# A nanobody against a transcriptional regulator, swap by swap

A histidine stands out from one helix of this target, a transcriptional regulator, offering a ring that can both pack and hydrogen-bond. Around it lie small hydrophobic side chains, a proline-valine-glycine loop, an aspartate and an arginine.

Target sequence: MAERASHRVAPEHTHPDDVPVQTALAALADPVRVTLVRELADSAEWTRSCGSFDVPVGKAALSHHFAVLRGAGLVEQRDEGPKRVNRLRREEFEARFPGLLDLVLRADRAH

Starting nanobody: EVQLVESGGGLVQPGGSLRLSCAASGFTISKNIMSWVRQAPGKGLEWIGEIDTRGNLDYNPSLKSLVTISRDNSKNTLYLQMNSLRAEDTATYYCTALVLREGDPYSFSTYWGQGTTVTVSS

Co-folded model of the target and the binder:
């Protein structure tokens, strides 16, 4: 489904250098968010719109999950016409939190 | 402590109706996004619908004609009304909540109930 009027305001992002470790850990402690991050890690940057993920949540919940991921320095979003597309900030996040993301993705791949 | 307890499942005949309940404690349902999800035997999770903090409802288009989500804020309880049930609606039904974690203003967590099983069979 196409994104709604919420795209009128550019999304806010936090660079990983400004992210407290507790915020990063909390962002990765939710199974829905781990699935989102894993799917992004398996995709080329800027190719996945918010509606393309295989997660059991609606638009309102998904919007909150992405806000958490942006605030934890894990995801960058940009608007491409009516769609909002995503990039995993893998290199920036790894520089700030060495090994954390890879550990999470390797440890819990299915559930 | 956040808890979600589903109830109201059981055996129902095809064409029948059933109302599921989800009693919430440890948070206020009207201040959080609440949803229903189901999992048929051997299948993945299927989102049914959600009610947001303003009371707006959104449904899985394939299920919209069969289900109605409501809540009773005075009882802190979420409901799922299901009608015209078929064998393919046999599943475990879960209540979920997206709740802000204490101490982190940007961190929401997904909580799940234990589920209640609905079996649609003659």
């Amino acid at each position: 489904m196409a994104e709604r009027a919420s795209h009128r305001v550019a999304p806010e992002h936090t660079h990983p250098d400004d992210v407290p470790v507790q915020t990063a850990l909390a962002a990765l402690a939710d199974p829905v968010r781990v699935t989102l991050v894993r799917e992004l890690a398996d995709s080329a940057e800027w190719t996945r719109s918010c509606g393309s993920f295989d997660v059991p949540v609606g638009k309102a919940a998904l919007s909150h999950h992405f806000a958490v991921l942006r605030g934890a320095g894990l995801v960058e979003q940009r608007d491409e016409g009516p769609k909002r597309v995503n990039r995993l900030r893998r290199e920036e996040f790894e520089a700030r939190f060495p090994g954390l993301l890879d550990l999470v993705l390797r440890a819990d791949r299915a559930h | 402590e956040v808890q979600l307890v589903e109830s109201g499942g059981g055996l129902v005949q095809p064409g029948g109706s059933l109302r599921l309940s989800c009693a919430a404690s440890g948070f206020t349902i009207s201040k959080n996004i609440m949803s229903w999800v189901r999992q048929a035997p051997g299948k993945g999770l299927e989102w049914i619908g959600e009610i947001d903090t303003r009371g707006n409802l959104d449904y899985n288009p394939s299920l919209k004609s069969l289900v109605t989500i409501s809540r009773d804020n005075s009882k802190n309880t979420l409901y799922l009304q299901m009608n015209s049930l078929r064998a393919e609606d046999t599943a475990t039904y879960y209540c979920t909540a997206l709740v802000l974690r204490e101490g982190d203003p940007y961190s929401f967590s997904t909580y799940w109930g234990q589920g209640t099983t609905v079996t649609v069979s003659s």

Numbering runs sequentially along each chain, not by an antibody scheme. All structures and effects on binding here are computational judgments, not measurements.

At the start, the binder's framework residues V37, L45 and W47 gather around target P56, while I33 of CDR1 and E50 of CDR2 meet target A60. CDR3 reaches the histidine, H64, along with target D30 and R33. Each variant is built on the best design so far.

## CDR3 along the helices

The first variant swaps R to E at position 101 and T to S at position 110. Binder R101 has no lasting contact, whereas T110 hydrogen-bonds to target D30 through both backbone and side chain. Versus the start, the pair is predicted to bind far worse. No reliable pose emerges. Losing threonine's methyl may loosen the grip on D30, or the charge reversal may disturb the loop, but the effects cannot be separated.

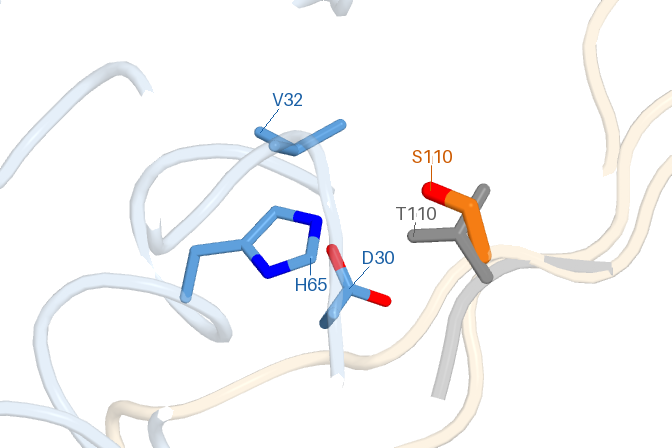
T to S at position 110, overlaid on the earlier pose, with the old side chain gray, the new orange, and target D30, V32 and H65 blue. Each close-up shows one of several predicted models, with close polar atoms joined by dashes; the discussion ignores those that don't recur across predictions.

Next come L to E at position 98 and Y to L at position 106. Binder L98 lies against target A61 and H64, and Y106 grazes target V68. In this model, the swaps leave the binder much worse at binding, and it cannot be placed with confidence. Burying a carboxylate where leucine sat is a plausible cost.

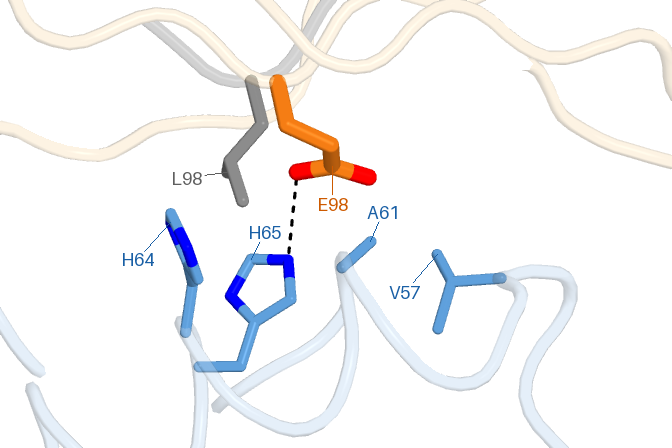
L to E at position 98, with target V57, A61, H64 and H65.

Y to L at position 106 now comes with F to T at position 108. Binder F108 rests its ring on target H64 and V68, near Y106, and its backbone bonds to target R33. Predicted affinity goes up, and both swaps are carried forward. T108 keeps the backbone bond, L106 meets target G71, and binder L100 settles onto H64. Removing aromatic bulk may let the loop fit the helix better. Since L106 is acceptable here, E98 looks the likelier culprit in the previous variant.

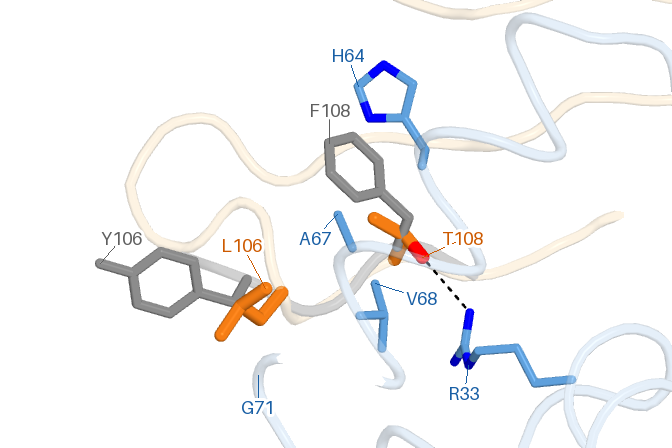
F to T at position 108 and Y to L at position 106, with target R33, H64, V68 and G71.

Binder S109 only brushes target D30. With S to Y at position 109, the modelled hold on the target is stronger, and this becomes the best design so far. The tyrosine lies against target D30 and P31, probably covering surface that serine is too short to reach. Aromatic rings often sit well on proline.

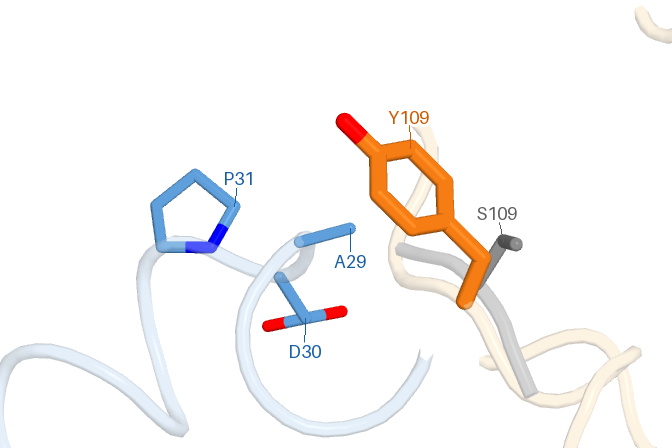
S to Y at position 109, with target A29, D30 and P31.

In this design, binder L106 sits against target T23, and T108 touches target V68. Swapping L to Y at position 106 and T to G at position 108 likely makes the binder neither tighter nor looser, and neither is kept. Y106 meets target A67, and G108 retains the bond to target R33, which needs no side chain. Binder I33 loses target H64, and T110 loses a hydrogen bond it had acquired to target H65, at no evident net cost.

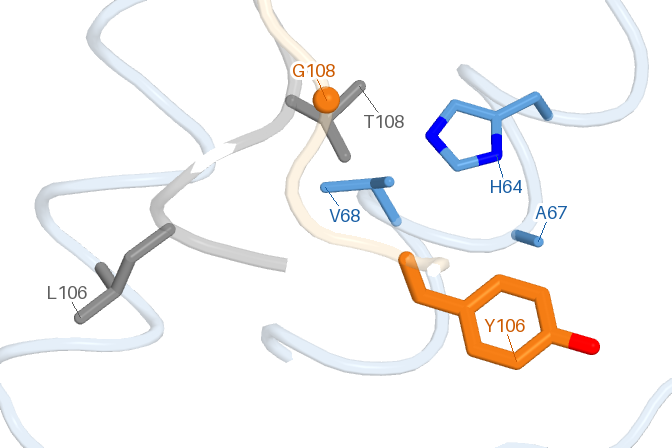
L to Y at position 106 and T to G at position 108, with the old binder overlaid on the new pose beside target H64, A67 and V68.

## Around target H64 and P31

The next variant swaps L to V at position 98 and Y to V at position 109. Binder L98 spans target A61, H64 and H65, while Y109 covers target D30 and P31. According to the prediction, it binds far worse than the best design so far. V98 reaches only A61, and V109 makes no lasting contact. Valine is hydrophobic but seems too short at either site, though the blame cannot be apportioned.

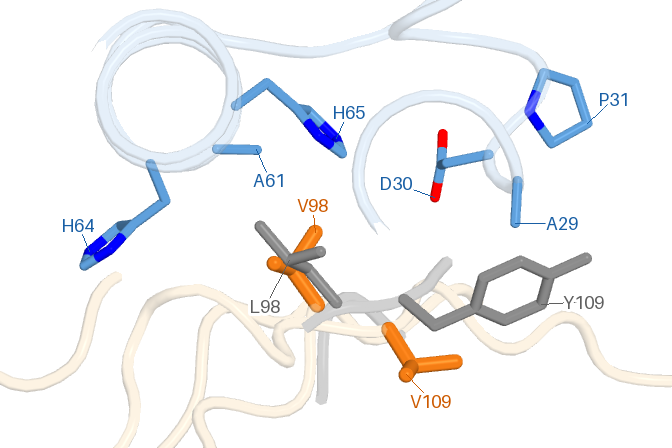
L to V at position 98 and Y to V at position 109, with target D30, P31, A61, H64 and H65.

The same contacts are in play with L to S at position 98 and Y to R at position 109. Versus the best design so far, this variant is expected to bind far worse. It has no dependable pose to inspect. Serine would presumably leave leucine's space unfilled, and arginine may be a poor substitute for a ring.

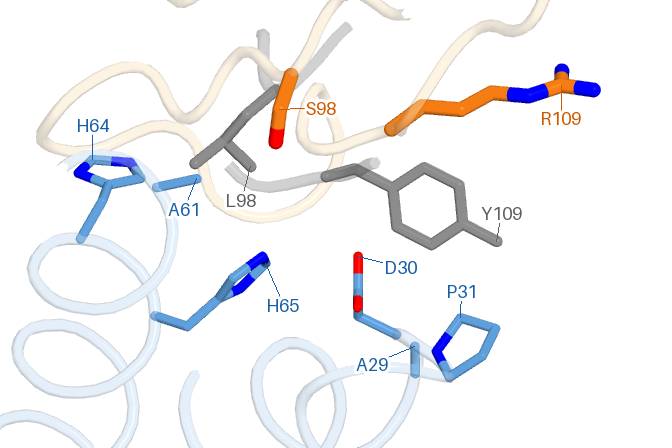
L to S at position 98 and Y to R at position 109, with target D30, P31, A61, H64 and H65.

Binder L100 leans on target H64. In this model, L to M at position 100 leaves binding no better or worse, so leucine stays. Methionine finds no steady partner, and binder I33, L106 and T110 lose their respective contacts with target H64, T23 and H65. Binder T108, however, now touches H64 and adds hydrogen bonds to it and to target R33, which may compensate.

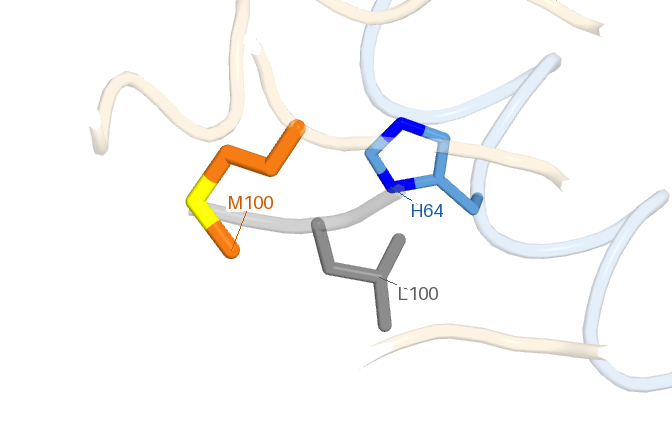
L to M at position 100, with target H64.

## The helix start at target A60 and the CDR3 flank

Binder E50 lies over target G58 and A60 and hydrogen-bonds to the backbone of A60 and A61. With E to I at position 50, predicted affinity drops sharply, and no convincing pose remains. Backbone NH groups at the start of a helix lack their usual partners. A carboxylate suits them well, and isoleucine probably leaves them unsatisfied.

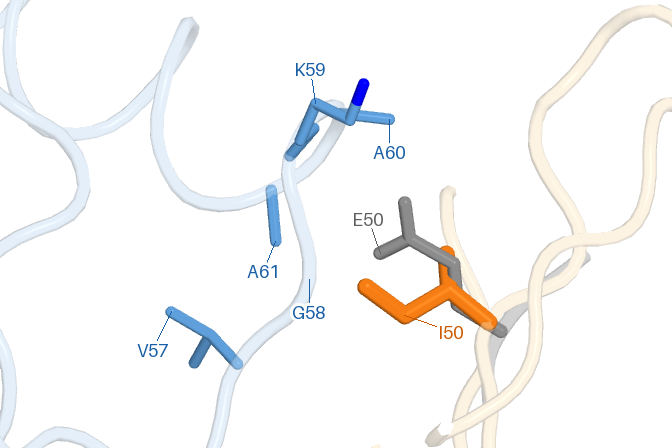
E to I at position 50, overlaid on the earlier pose beside target V57 through A61.

E to Y at position 50 comes with T to N at position 110, changing both that glutamate and the threonine bonded to target D30 and H65. The binder's computed hold is much weaker, and its placement is uncertain. Tyrosine's hydroxyl, on a bulky ring, is unlikely to mimic the carboxylate, although the asparagine may contribute to the loss.

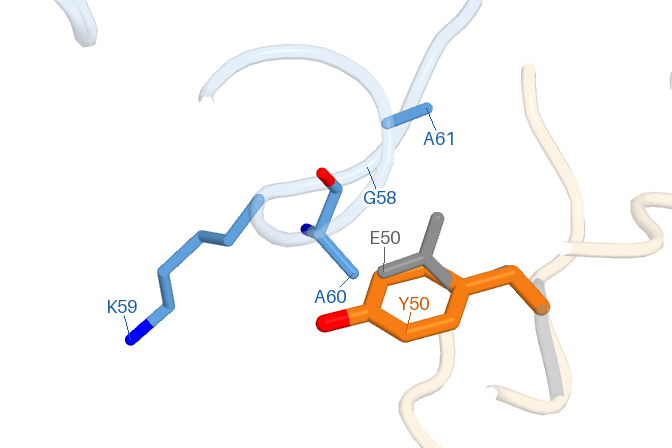
E to Y at position 50, overlaid on the earlier pose beside target G58 through A61.

Binder L100 and L106 touch target H64 and T23, respectively. Swapping L to I at both positions likely makes the binder neither tighter nor looser, and the leucines stay. Each isoleucine keeps the same partner, suggesting that these sites care little where the side chain branches.

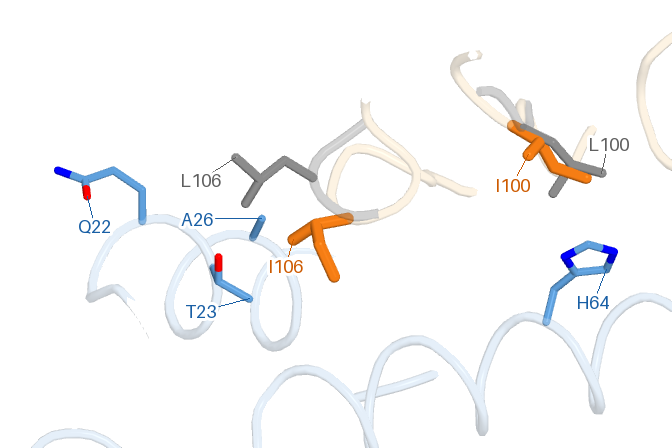
L to I at positions 100 and 106, with target Q22, T23, A26 and H64.

Another variant combines E to V at position 50 with L to T at position 106, replacing the partners of the helix start and of target T23. According to the prediction, it binds far worse than the best design so far. No trustworthy pose is found. Valine's side chain cannot accept hydrogen bonds, which may be explanation enough, but threonine's share is unknown.

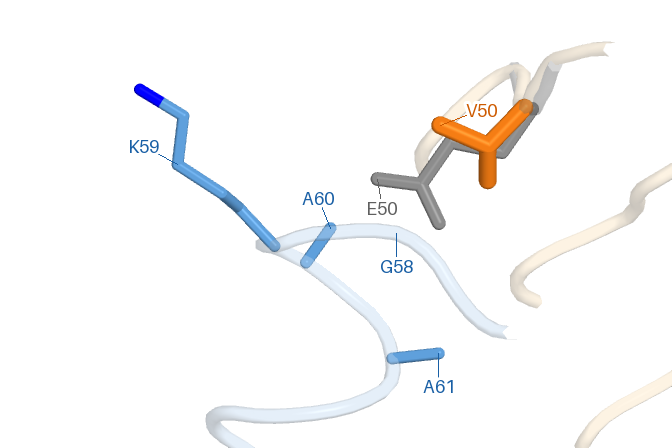
E to V at position 50, overlaid on the earlier pose beside target G58 through A61.

Then come T to G at position 108 and Y to M at position 109. Binder T108 touches target V68 and bonds to R33, while Y109 covers target D30 and P31. The pair is predicted to bind about as well as the best design so far and is not kept. G108 preserves the backbone bond and M109 lies along target A29 and D30, while binder L106 and T110 let go of target T23 and H65. A long, flexible side chain can apparently stand in for the ring.

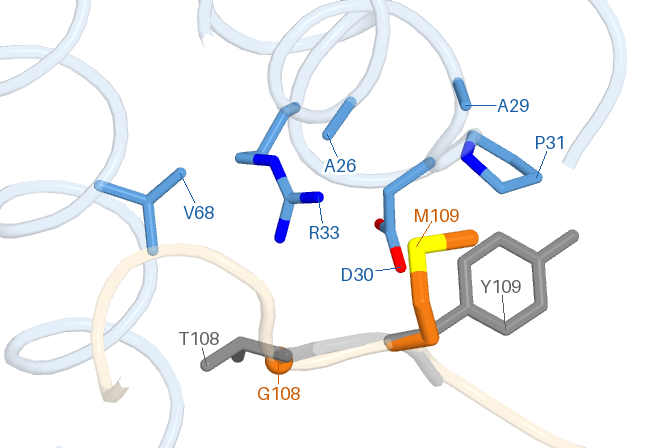
T to G at position 108 and Y to M at position 109, with target A29, D30, P31, R33 and V68.

E to Q at position 50 and T to I at position 110 again alter the residues bonded to the helix start and to target D30 and H65. In this model, they leave the binder much worse at binding, without a credible pose. Glutamine has glutamate's shape, so the result hints that charge matters. But isoleucine also removes the hydroxyl of binder T110, and either loss could be responsible.

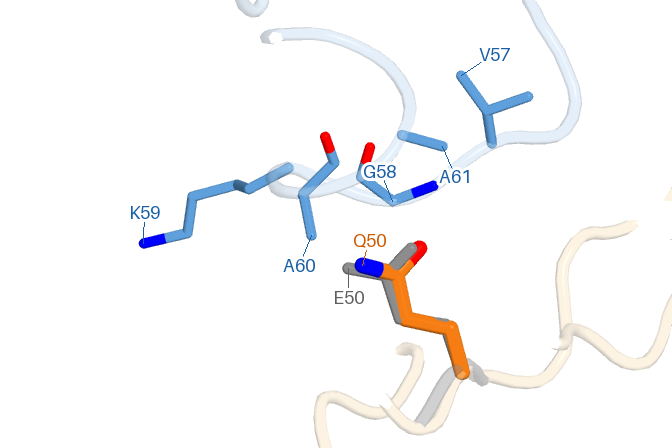
E to Q at position 50, overlaid on the earlier pose beside target V57 through A61.

## The helix face from target H64 to G71

L to F at position 106 puts a ring in place of the leucine touching target T23. Predicted affinity stays about the same, so leucine remains. F106 reaches target V68 and G71 as well as T23. Binder T108 gains a hydrogen bond to target R33, and T110 loses its bond to target H65. The contacts do not clearly explain why the broader packing brings no benefit.

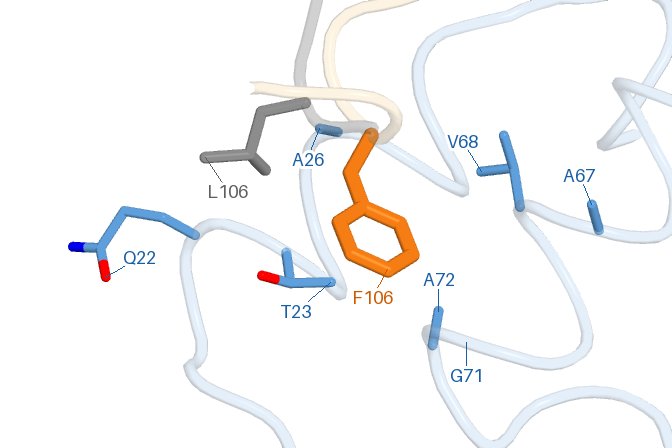
L to F at position 106, with target T23, A26, A67, V68 and G71.

L to H at position 100 is paired with T to A at position 108. Binder L100 rests on target H64, and T108 contacts target V68 and R33. The modelled hold is stronger, and both swaps are kept. H100 and A108 both meet H64, and the backbone bond to R33 survives. The backbone of binder P105 now bonds to H64, and L106 lies on target V68 and G71, although binder I33 loses H64 and T110 loses target H65. The loop seems to close more snugly around the target histidine, but neither swap can take the credit alone.

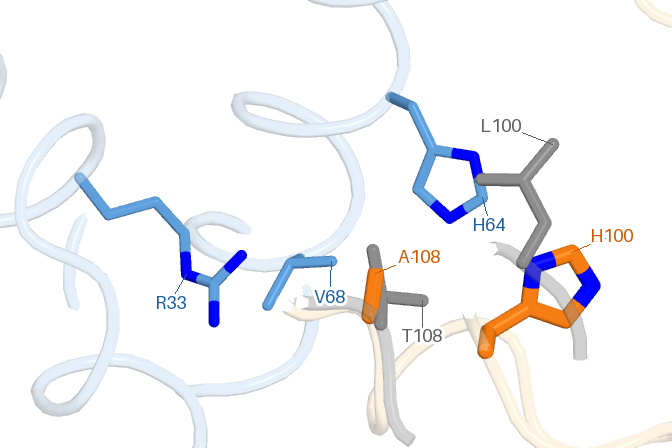
L to H at position 100 and T to A at position 108, with target R33, H64 and V68.

## The whole interface

That variant is the best overall. It differs from the start by H100, L106, A108 and Y109, and is predicted to bind far better, with a confidently modelled interface.

Final nanobody: EVQLVESGGGLVQPGGSLRLSCAASGFTISKNIMSWVRQAPGKGLEWIGEIDTRGNLDYNPSLKSLVTISRDNSKNTLYLQMNSLRAEDTATYYCTALVHREGDPLSAYTYWGQGTTVTVSS

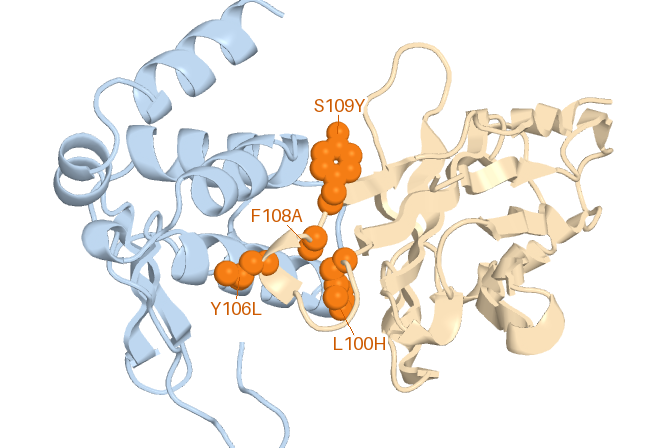
The final complex, with the target pale blue, the binder pale orange, and side chains that differ from the start as orange spheres.

The predictions favor a binder with glutamate at 50, facing the backbone of target K59 through A61, and leucine at 98, against target A61, H64 and H65. They also favor keeping threonine at 110 for target D30. Every variant that alters one of these fares far worse, though only position 50 is tested alone. The framework contacts around target P56 persist but are never varied.

Elsewhere in CDR3, the predictions favor a side chain with reach at 109, such as tyrosine, and a small one at 108, whose backbone serves target R33. Alanine there does best, in company with histidine at 100. Positions 100 and 106 accept several sizeable side chains. The choices to avoid appear to be an uncharged residue at 50, a short or charged one at 98, a short one at 109, and probably a bulky ring at 108.